# Sequence changes in a minibinder against a Streptomyces transferase

The target was a transferase from Streptomyces.

Target sequence: MHDQRERTGPAHAEVAEVWPRDGRIRVIGHAVGAPSGTGTLVVRLRGAEDTELRLPAEGRDTRFEAAVPLAELAAATPDGERVWDLYLAPDGHDGTLRLGRHLDDVRGKKKIFTYPAQRAAGREFEPYYTVQDNLSIACDRGGGR

Starting binder: MEEELRRLREAARRMSPEEAREALRDVIRENGDDPEYVRRAFKILQKEGGPYSFEEKKKLYRIYQRYLRSR

Modelled complex:
């Protein structure tokens, strides 16, 4: 018996909008492969997965909206270039959904679809798409891979 | 050229998605024989401009793609 991901692709949180302004990064999207978008936005430090911020995700049906306050993000970010990965943890769902953009026909989003950076507490934060078309937040990235 | 790109960057922060698309069309019309300038203008509008929704960012990208294909 095959799990559902092999037939329809992996469950994830499809990103529709990213608003990097006013001292926060607001994200809007919808859950794919889960019935609800209401729950928690989980912001995990890459390479230190027990370090995370948990923020409310307000939803209706599969739609969700959440915001990452940069003051909180800066307070939690260790020195140096860092990356935070974003996940949705829907209420009543076992597991998390990686935020990304996968339901369109454009490849290589990292080099095409860019967002402005913001500064908070002397650090620079920029949402971006990874090479796997997932959404992350870079801190003090000096150009990249 | 650098002065014009600087002005575009400042203006882009206040543009709606529709204004950003029109700005890119204007750049292409006026500077289409300079692909590097068009590329830099596209990058400014995509990064600093108003299209925060993916669909609006994609519309801007399609204008740039059409320009590249027309070369």
């Amino acid at each position: 018996m095959h799990d559902q991901r092999e037939r329809t692709g992996p469950a994830h949180a499809e990103v529709a909008e990213v608003w990097p302004r006013d001292g926060r990064i607001r994200v809007i999207g919808h859950a794919v492969g889960a019935p609800s978008g209401t729950g928690t936005l989980v912001v995990r430090l890459r390479g230190a997965e027990d370090t995370e911020l948990r923020l409310p995700a307000e939803g209706r049906d599969t739609r969700f909206e959440a915001a990452v306050p940069l003051a909180e993000l800066a307070a939690a970010t260790p020195d140096g270039e860092r990356v935070w990965d974003l996940y949705l943890a829907p209420d009543g769902h076992d597991g998390t959904l990686r935020l990304g953009r996968h339901l369109d026909d454009v490849r290589g989003k990292k080099k095409i679809f860019t967002y402005p950076a913001q500064r908070a507490a002397g650090r620079e934060f920029e949402p971006y798409y990874t090479v796997q078309d997932n959404l992350s937040i870079a801190c003090d990235r000096g150009g990249g891979r | 050229m650098e002065e014009e790109l600087r002005r575009l960057r400042e203006a882009a922060r206040r543009m709606s998605p529709e204004e950003a698309r029109e700005a890119l069309r204007d750049v292409i019309r006026e500077n289409g024989d300079d692909p590097e300038y068009v590329r830099r203008a596209f990058k400014i509008l995509q990064k600093e401009g108003g299209p925060y929704s993916f669909e609006e960012k994609k519309k801007l990208y399609r204008i740039y793609q059409r320009y590249l294909r027309s070369r």

All structures and binding effects described here were computed, not measured.

Mutant 1. Glu48Tyr replaced a glutamate in the binder's third helix that only grazed the target's Pro116. Predicted affinity increased, and this mutant became the template, the best design so far and the basis for further replacements. The tyrosine rested against Pro116, probably because a flat aromatic face suits a proline ring better than a carboxylate does.

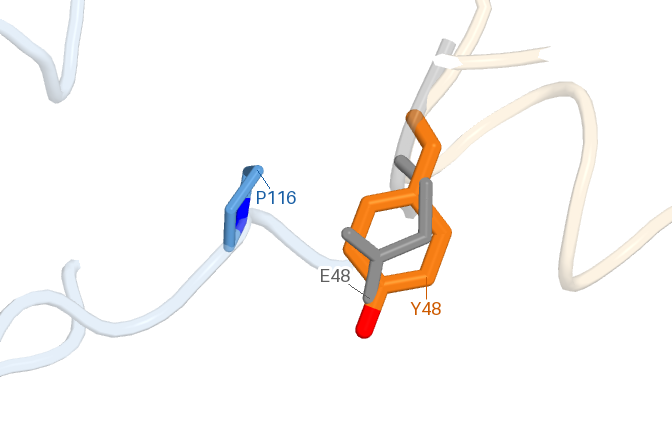
Glu48Tyr beside target Pro116, with the old side chain in gray, the new one in orange and the target in blue. Here and below, any dashes link polar atoms that lie close in one sampled model; the text goes by what most predictions agree on, which may be fewer bonds.

Mutant 2. Phe54Gln changed a residue in the binder's fourth helix that lay against the target's Arg101, Lys109, Phe113 and Tyr129 and shared a backbone hydrogen bond with its Ala16. Predicted affinity decreased, so the template stayed. Glutamine kept the backbone bond and added hydrogen bonds to target Tyr115 and Tyr129, but these apparently could not make up for the lost hydrophobic ring.

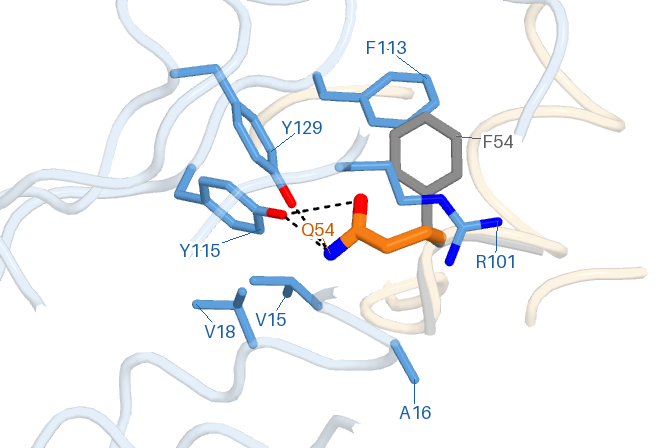
Phe54Gln among target Ala16, Arg101, Phe113, Tyr115 and Tyr129.

Mutant 3. Phe54Lys put a flexible, charged chain in place of the same ring. The result was a large decrease in predicted affinity, and the binder could not be placed reliably on the target. A positive charge may be poorly tolerated in a partly hydrophobic pocket bordered by the target's Arg101.

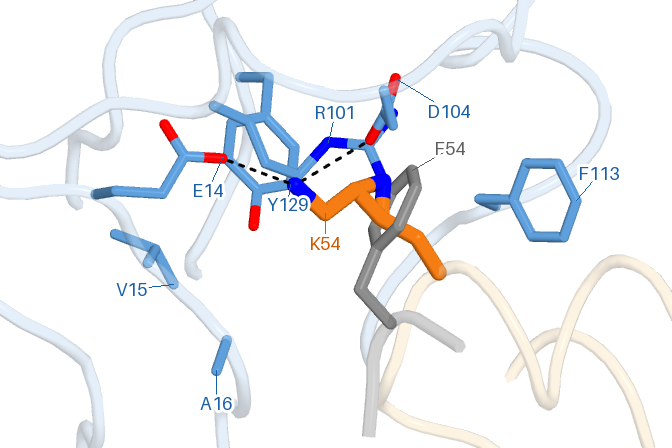
Phe54Lys with target Ala16, Arg101, Asp104, Phe113 and Tyr129.

Mutant 4. Phe54Trp enlarged the ring in that pocket. Predicted affinity decreased sharply, and phenylalanine remained. Tryptophan preserved the old contacts and added a hydrogen bond to target Tyr129, so the contacts do not explain the loss, though its bulk may have strained the fit.

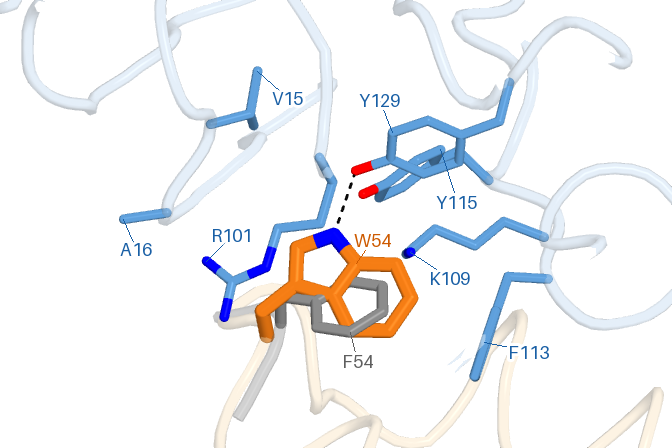
Phe54Trp among target Arg101, Lys109, Phe113 and Tyr129.

Mutant 5. Lys43Leu, Lys47Val, Glu55Asp and Lys58Tyr came together. In the binder's third helix, Lys43 had hydrogen-bonded to the target backbone at Lys111 and Ile112, and Lys47 had lain along target Thr114, Tyr115 and Pro116. In the fourth, Glu55 and Lys58 had formed salt bridges with target Arg101 and Asp105, respectively. The set greatly decreased predicted affinity and was dropped. Valine kept the contacts at position 47, but those hydrogen bonds and both salt bridges disappeared. These polar losses plausibly mattered, although no single replacement can be blamed.

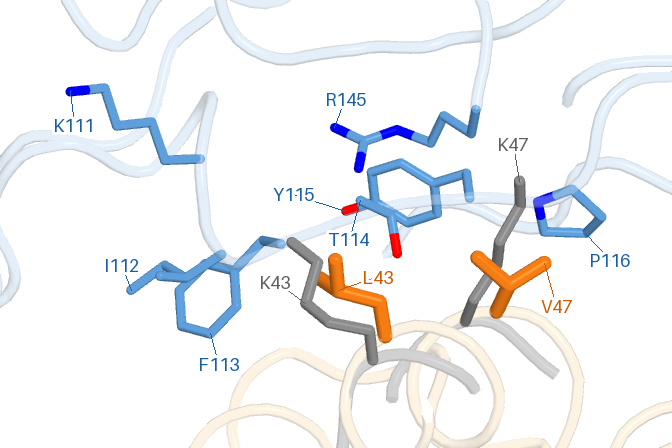
Lys47Val and Lys43Leu along the target stretch from Lys111 to Pro116.

Mutant 6. Lys47Arg kept the positive charge beside target Thr114, Tyr115 and Pro116. Predicted affinity was essentially unchanged, and the template retained lysine. Arginine made hydrogen bonds to the target's Thr114 and Tyr115 backbone and a salt bridge with its Glu126, but left Pro116. The gains may have been offset by the cost of shedding water and immobilizing a long side chain.

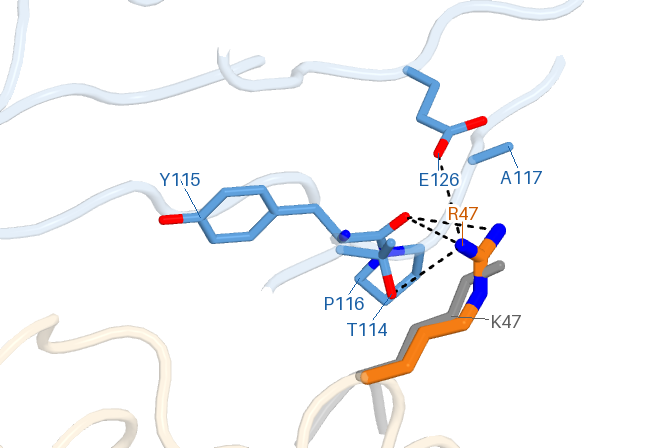
Lys47Arg with target Thr114, Tyr115, Pro116 and Glu126.

Mutant 7. Tyr61Met removed a ring in the binder's fourth helix that covered target Val106, Ile112 and Phe113. A large decrease in predicted affinity followed. Methionine no longer reached Ile112, and binder Lys43 lost its hydrogen bonds to the target backbone. This hydrophobic patch seems to suit a broad ring better than a slender chain.

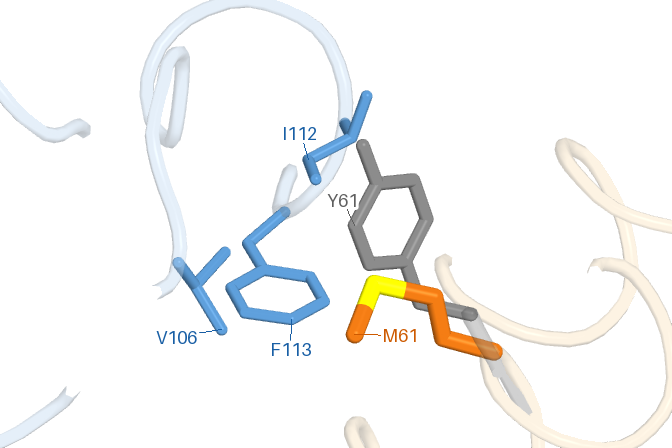
Tyr61Met beside target Val106, Ile112 and Phe113.

Mutant 8. Pro51Ile altered the loop between the binder's third and fourth helices, at a residue with no lasting target contact. Predicted affinity increased, making this the new template. Isoleucine made no lasting contact either, but neighboring Tyr52 gained contact with target Val18 and a hydrogen bond to target Arg21, while binder Ser53 lost touch with target Glu17. Removing proline's backbone constraint may have let the loop settle more favorably.

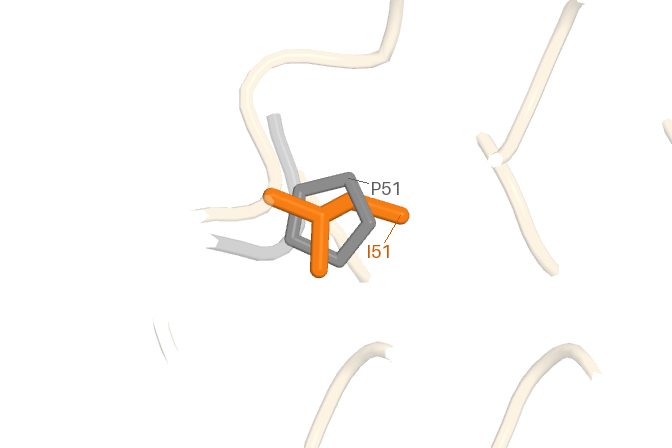
Pro51Ile, with no target residue near enough to be drawn.

Mutant 9. Lys47Leu, Tyr52Thr, Glu55Asp and Lys58Gly were combined. Binder Tyr52 had spanned target Val18 to Arg21, pairing its backbone with that of Val18. Lys47 had lined target Thr114 to Pro116, while Glu55 and Lys58 had paired with target Arg101 and Asp105. Predicted affinity decreased steeply, and no dependable model of the complex emerged. Losing a ring while shortening or removing salt-bridging side chains was a likely cause, but the effects cannot be separated.

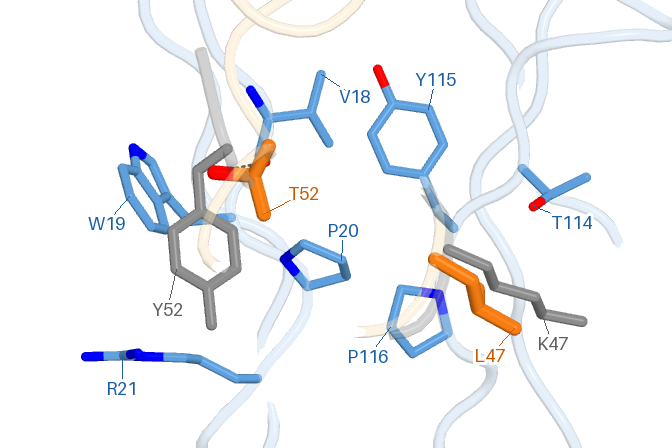
Tyr52Thr and Lys47Leu with target Val18 to Arg21 and Thr114 to Pro116.

Mutant 10. Lys47Glu reversed the charge next to target Thr114, Tyr115 and Pro116. This brought a large decrease in predicted affinity. Glutamate still touched that stretch and hydrogen-bonded to Thr114, but binder Tyr48 lost its hold on Pro116. Repulsion from the target's nearby Glu126 is a plausible explanation.

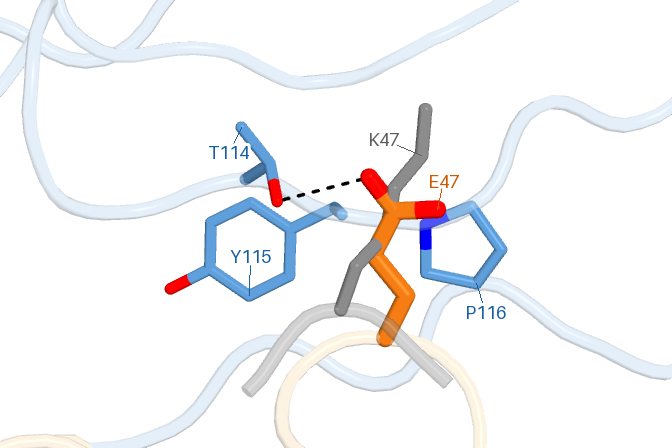
Lys47Glu beside target Thr114, Tyr115 and Pro116.

Mutant 11. Tyr61Phe took the hydroxyl off the ring covering target Val106, Ile112 and Phe113. Predicted affinity held about level, and tyrosine stayed in the template. Phenylalanine made the same contacts, which, alongside the methionine result, suggests that the ring mattered and the hydroxyl was dispensable.

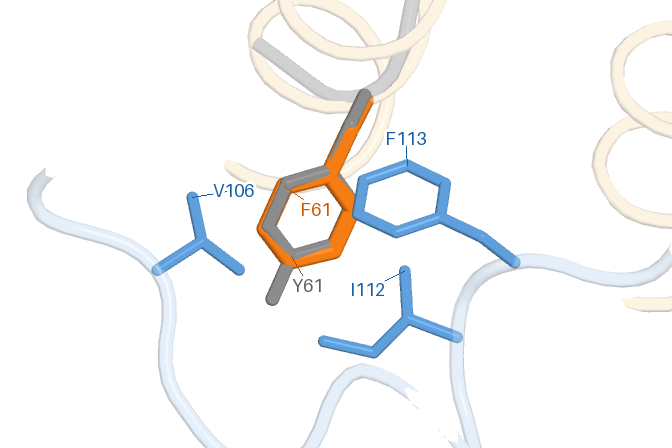
Tyr61Phe beside target Val106, Ile112 and Phe113.

Mutant 12. Phe54Tyr added a hydroxyl to the ring lying among target Arg101, Lys109, Phe113 and Tyr129. There was no appreciable change in predicted affinity, and the replacement was not kept. Tyrosine hydrogen-bonded to target Asp104 but lost contact with Tyr129, apparently an even trade.

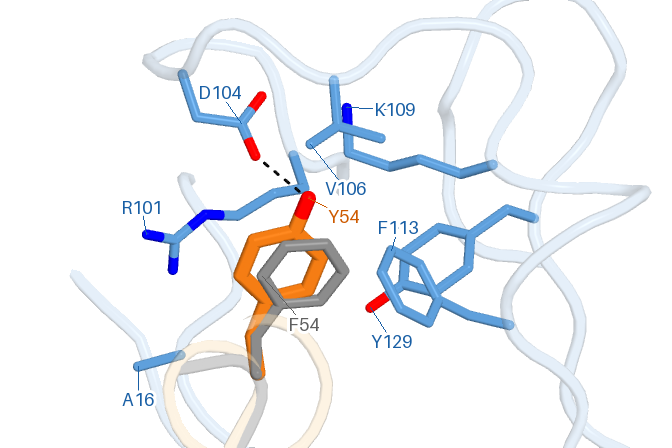
Phe54Tyr among target Arg101, Asp104, Lys109, Phe113 and Tyr129.

Mutant 13. Lys47His, Phe54Leu, Lys57Asn and Arg62Lys changed the lysine along target Thr114 to Pro116, the pocket ring and two more fourth-helix residues. Binder Lys57 had leaned on target Phe113 and Tyr115 and bonded to the Thr114 backbone, while binder Arg62 had formed a salt bridge with target Asp105. Predicted affinity decreased. Histidine and leucine stayed engaged, but asparagine touched only Phe113 and the salt bridge at position 62 vanished. Those losses may explain the result, though neither was isolated.

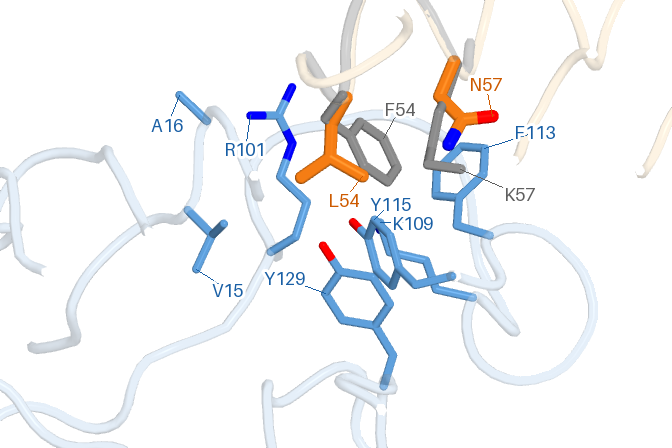
Phe54Leu and Lys57Asn with target Val15, Arg101, Phe113, Tyr115 and Tyr129.

Mutant 14. Phe54Trp, in the pocket by target Phe113 and Tyr129, was repeated on the template that now carried Ile51. Predicted affinity again decreased, though less severely. Tryptophan hydrogen-bonded to target Asp104, while binder Lys57 lost its bond to the target's Thr114 backbone, consistent with a large ring disturbing its neighbors.

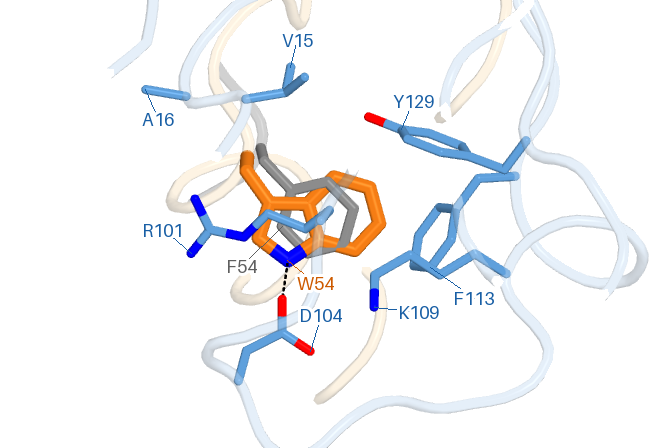
Phe54Trp among target Arg101, Asp104, Lys109, Phe113 and Tyr129.

Mutant 15. Lys57Phe replaced the lysine that touched target Phe113 and Tyr115 and bonded to the Thr114 backbone. Predicted affinity decreased, leaving the template as it was. The ring lay against target Val106, Ile112 and Phe113 instead. That hydrophobic contact probably could not compensate for losing both Tyr115 and the hydrogen bond.

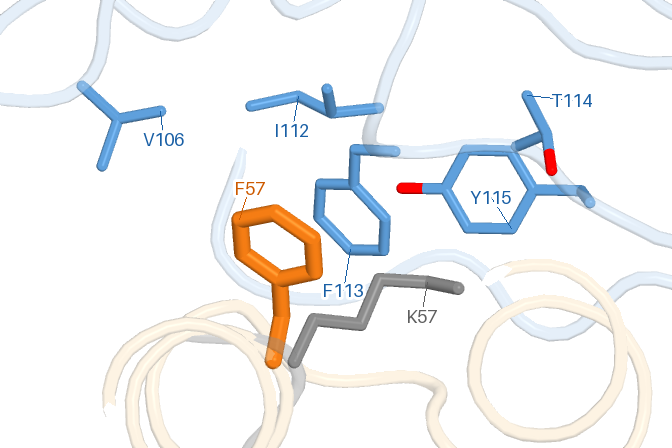
Lys57Phe with target Val106 and Ile112 to Tyr115.

Mutant 16. Ala11Glu, Lys47Thr, Gly50Arg and Phe54Leu were made together. The binder's Ala11, in the first helix, and Gly50, in the loop, had no lasting target contacts, whereas Lys47 had lined target Thr114 to Pro116 and Phe54 had filled the pocket. Predicted affinity increased, and all four entered the template. Threonine kept the old contacts and hydrogen-bonded to Thr114, while leucine gave up target Lys109 and nestled against target Val15 and Ala16. Binder Glu11 and Arg50 formed no persistent contacts. Compact side chains may have fitted well, but no replacement can take sole credit, and Phe54Leu had also been part of the less favorable mutant 13.

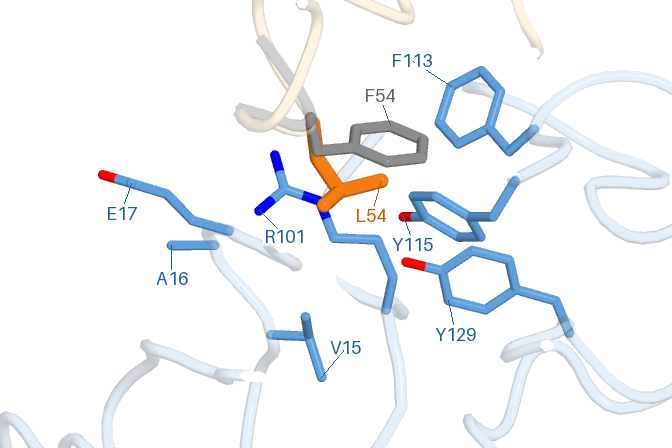
Phe54Leu among target Val15, Ala16, Arg101, Phe113 and Tyr129.

Mutant 16 was the best design overall, carrying Ala11Glu, Lys47Thr, Glu48Tyr, Gly50Arg, Pro51Ile and Phe54Leu. Its predicted affinity was far above that of the starting binder, and its interface was modelled with confidence.

Final binder: MEEELRRLREEARRMSPEEAREALRDVIRENGDDPEYVRRAFKILQTYGRIYSLEEKKKLYRIYQRYLRSR

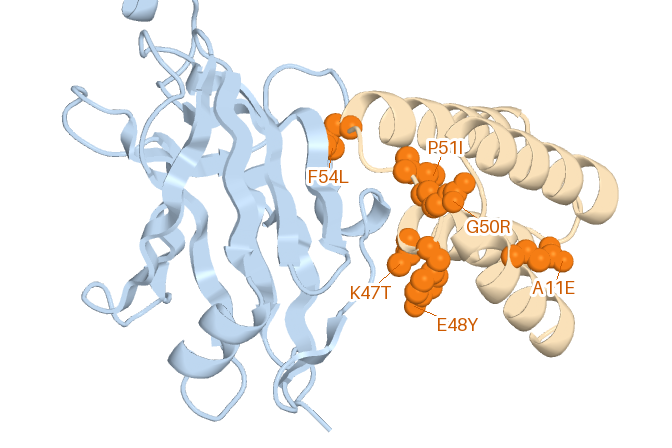
The final complex, with the target in pale blue, the binder in pale orange and side chains that differ from the start as orange spheres.

The predictions favor a binder whose third and fourth helices cover the target loop from Ile112 to Pro116, while binder positions 52 and 54 pair their backbones with the target strand at Val18 and Ala16. Aromatic rings suit position 48, against target Pro116, and position 61, over target Val106 and Ile112. Position 54 suits a moderately sized, largely hydrophobic side chain: phenylalanine, tyrosine or, at least in the final combination, leucine. In the binder's loop, isoleucine is preferred to proline at 51, next to a tyrosine at 52 that spans target Val18 to Arg21.

Among the polar positions, the predictions favor lysine at 57 and accept lysine, arginine or, in combination, threonine at 47. They also support keeping the salt bridges from binder Glu55 to target Arg101 and from binder Lys58 and Arg62 to target Asp105, although these residues were changed only in groups. They argue against glutamate at 47, against glutamine, lysine or tryptophan at 54, and against phenylalanine at 57 or methionine at 61.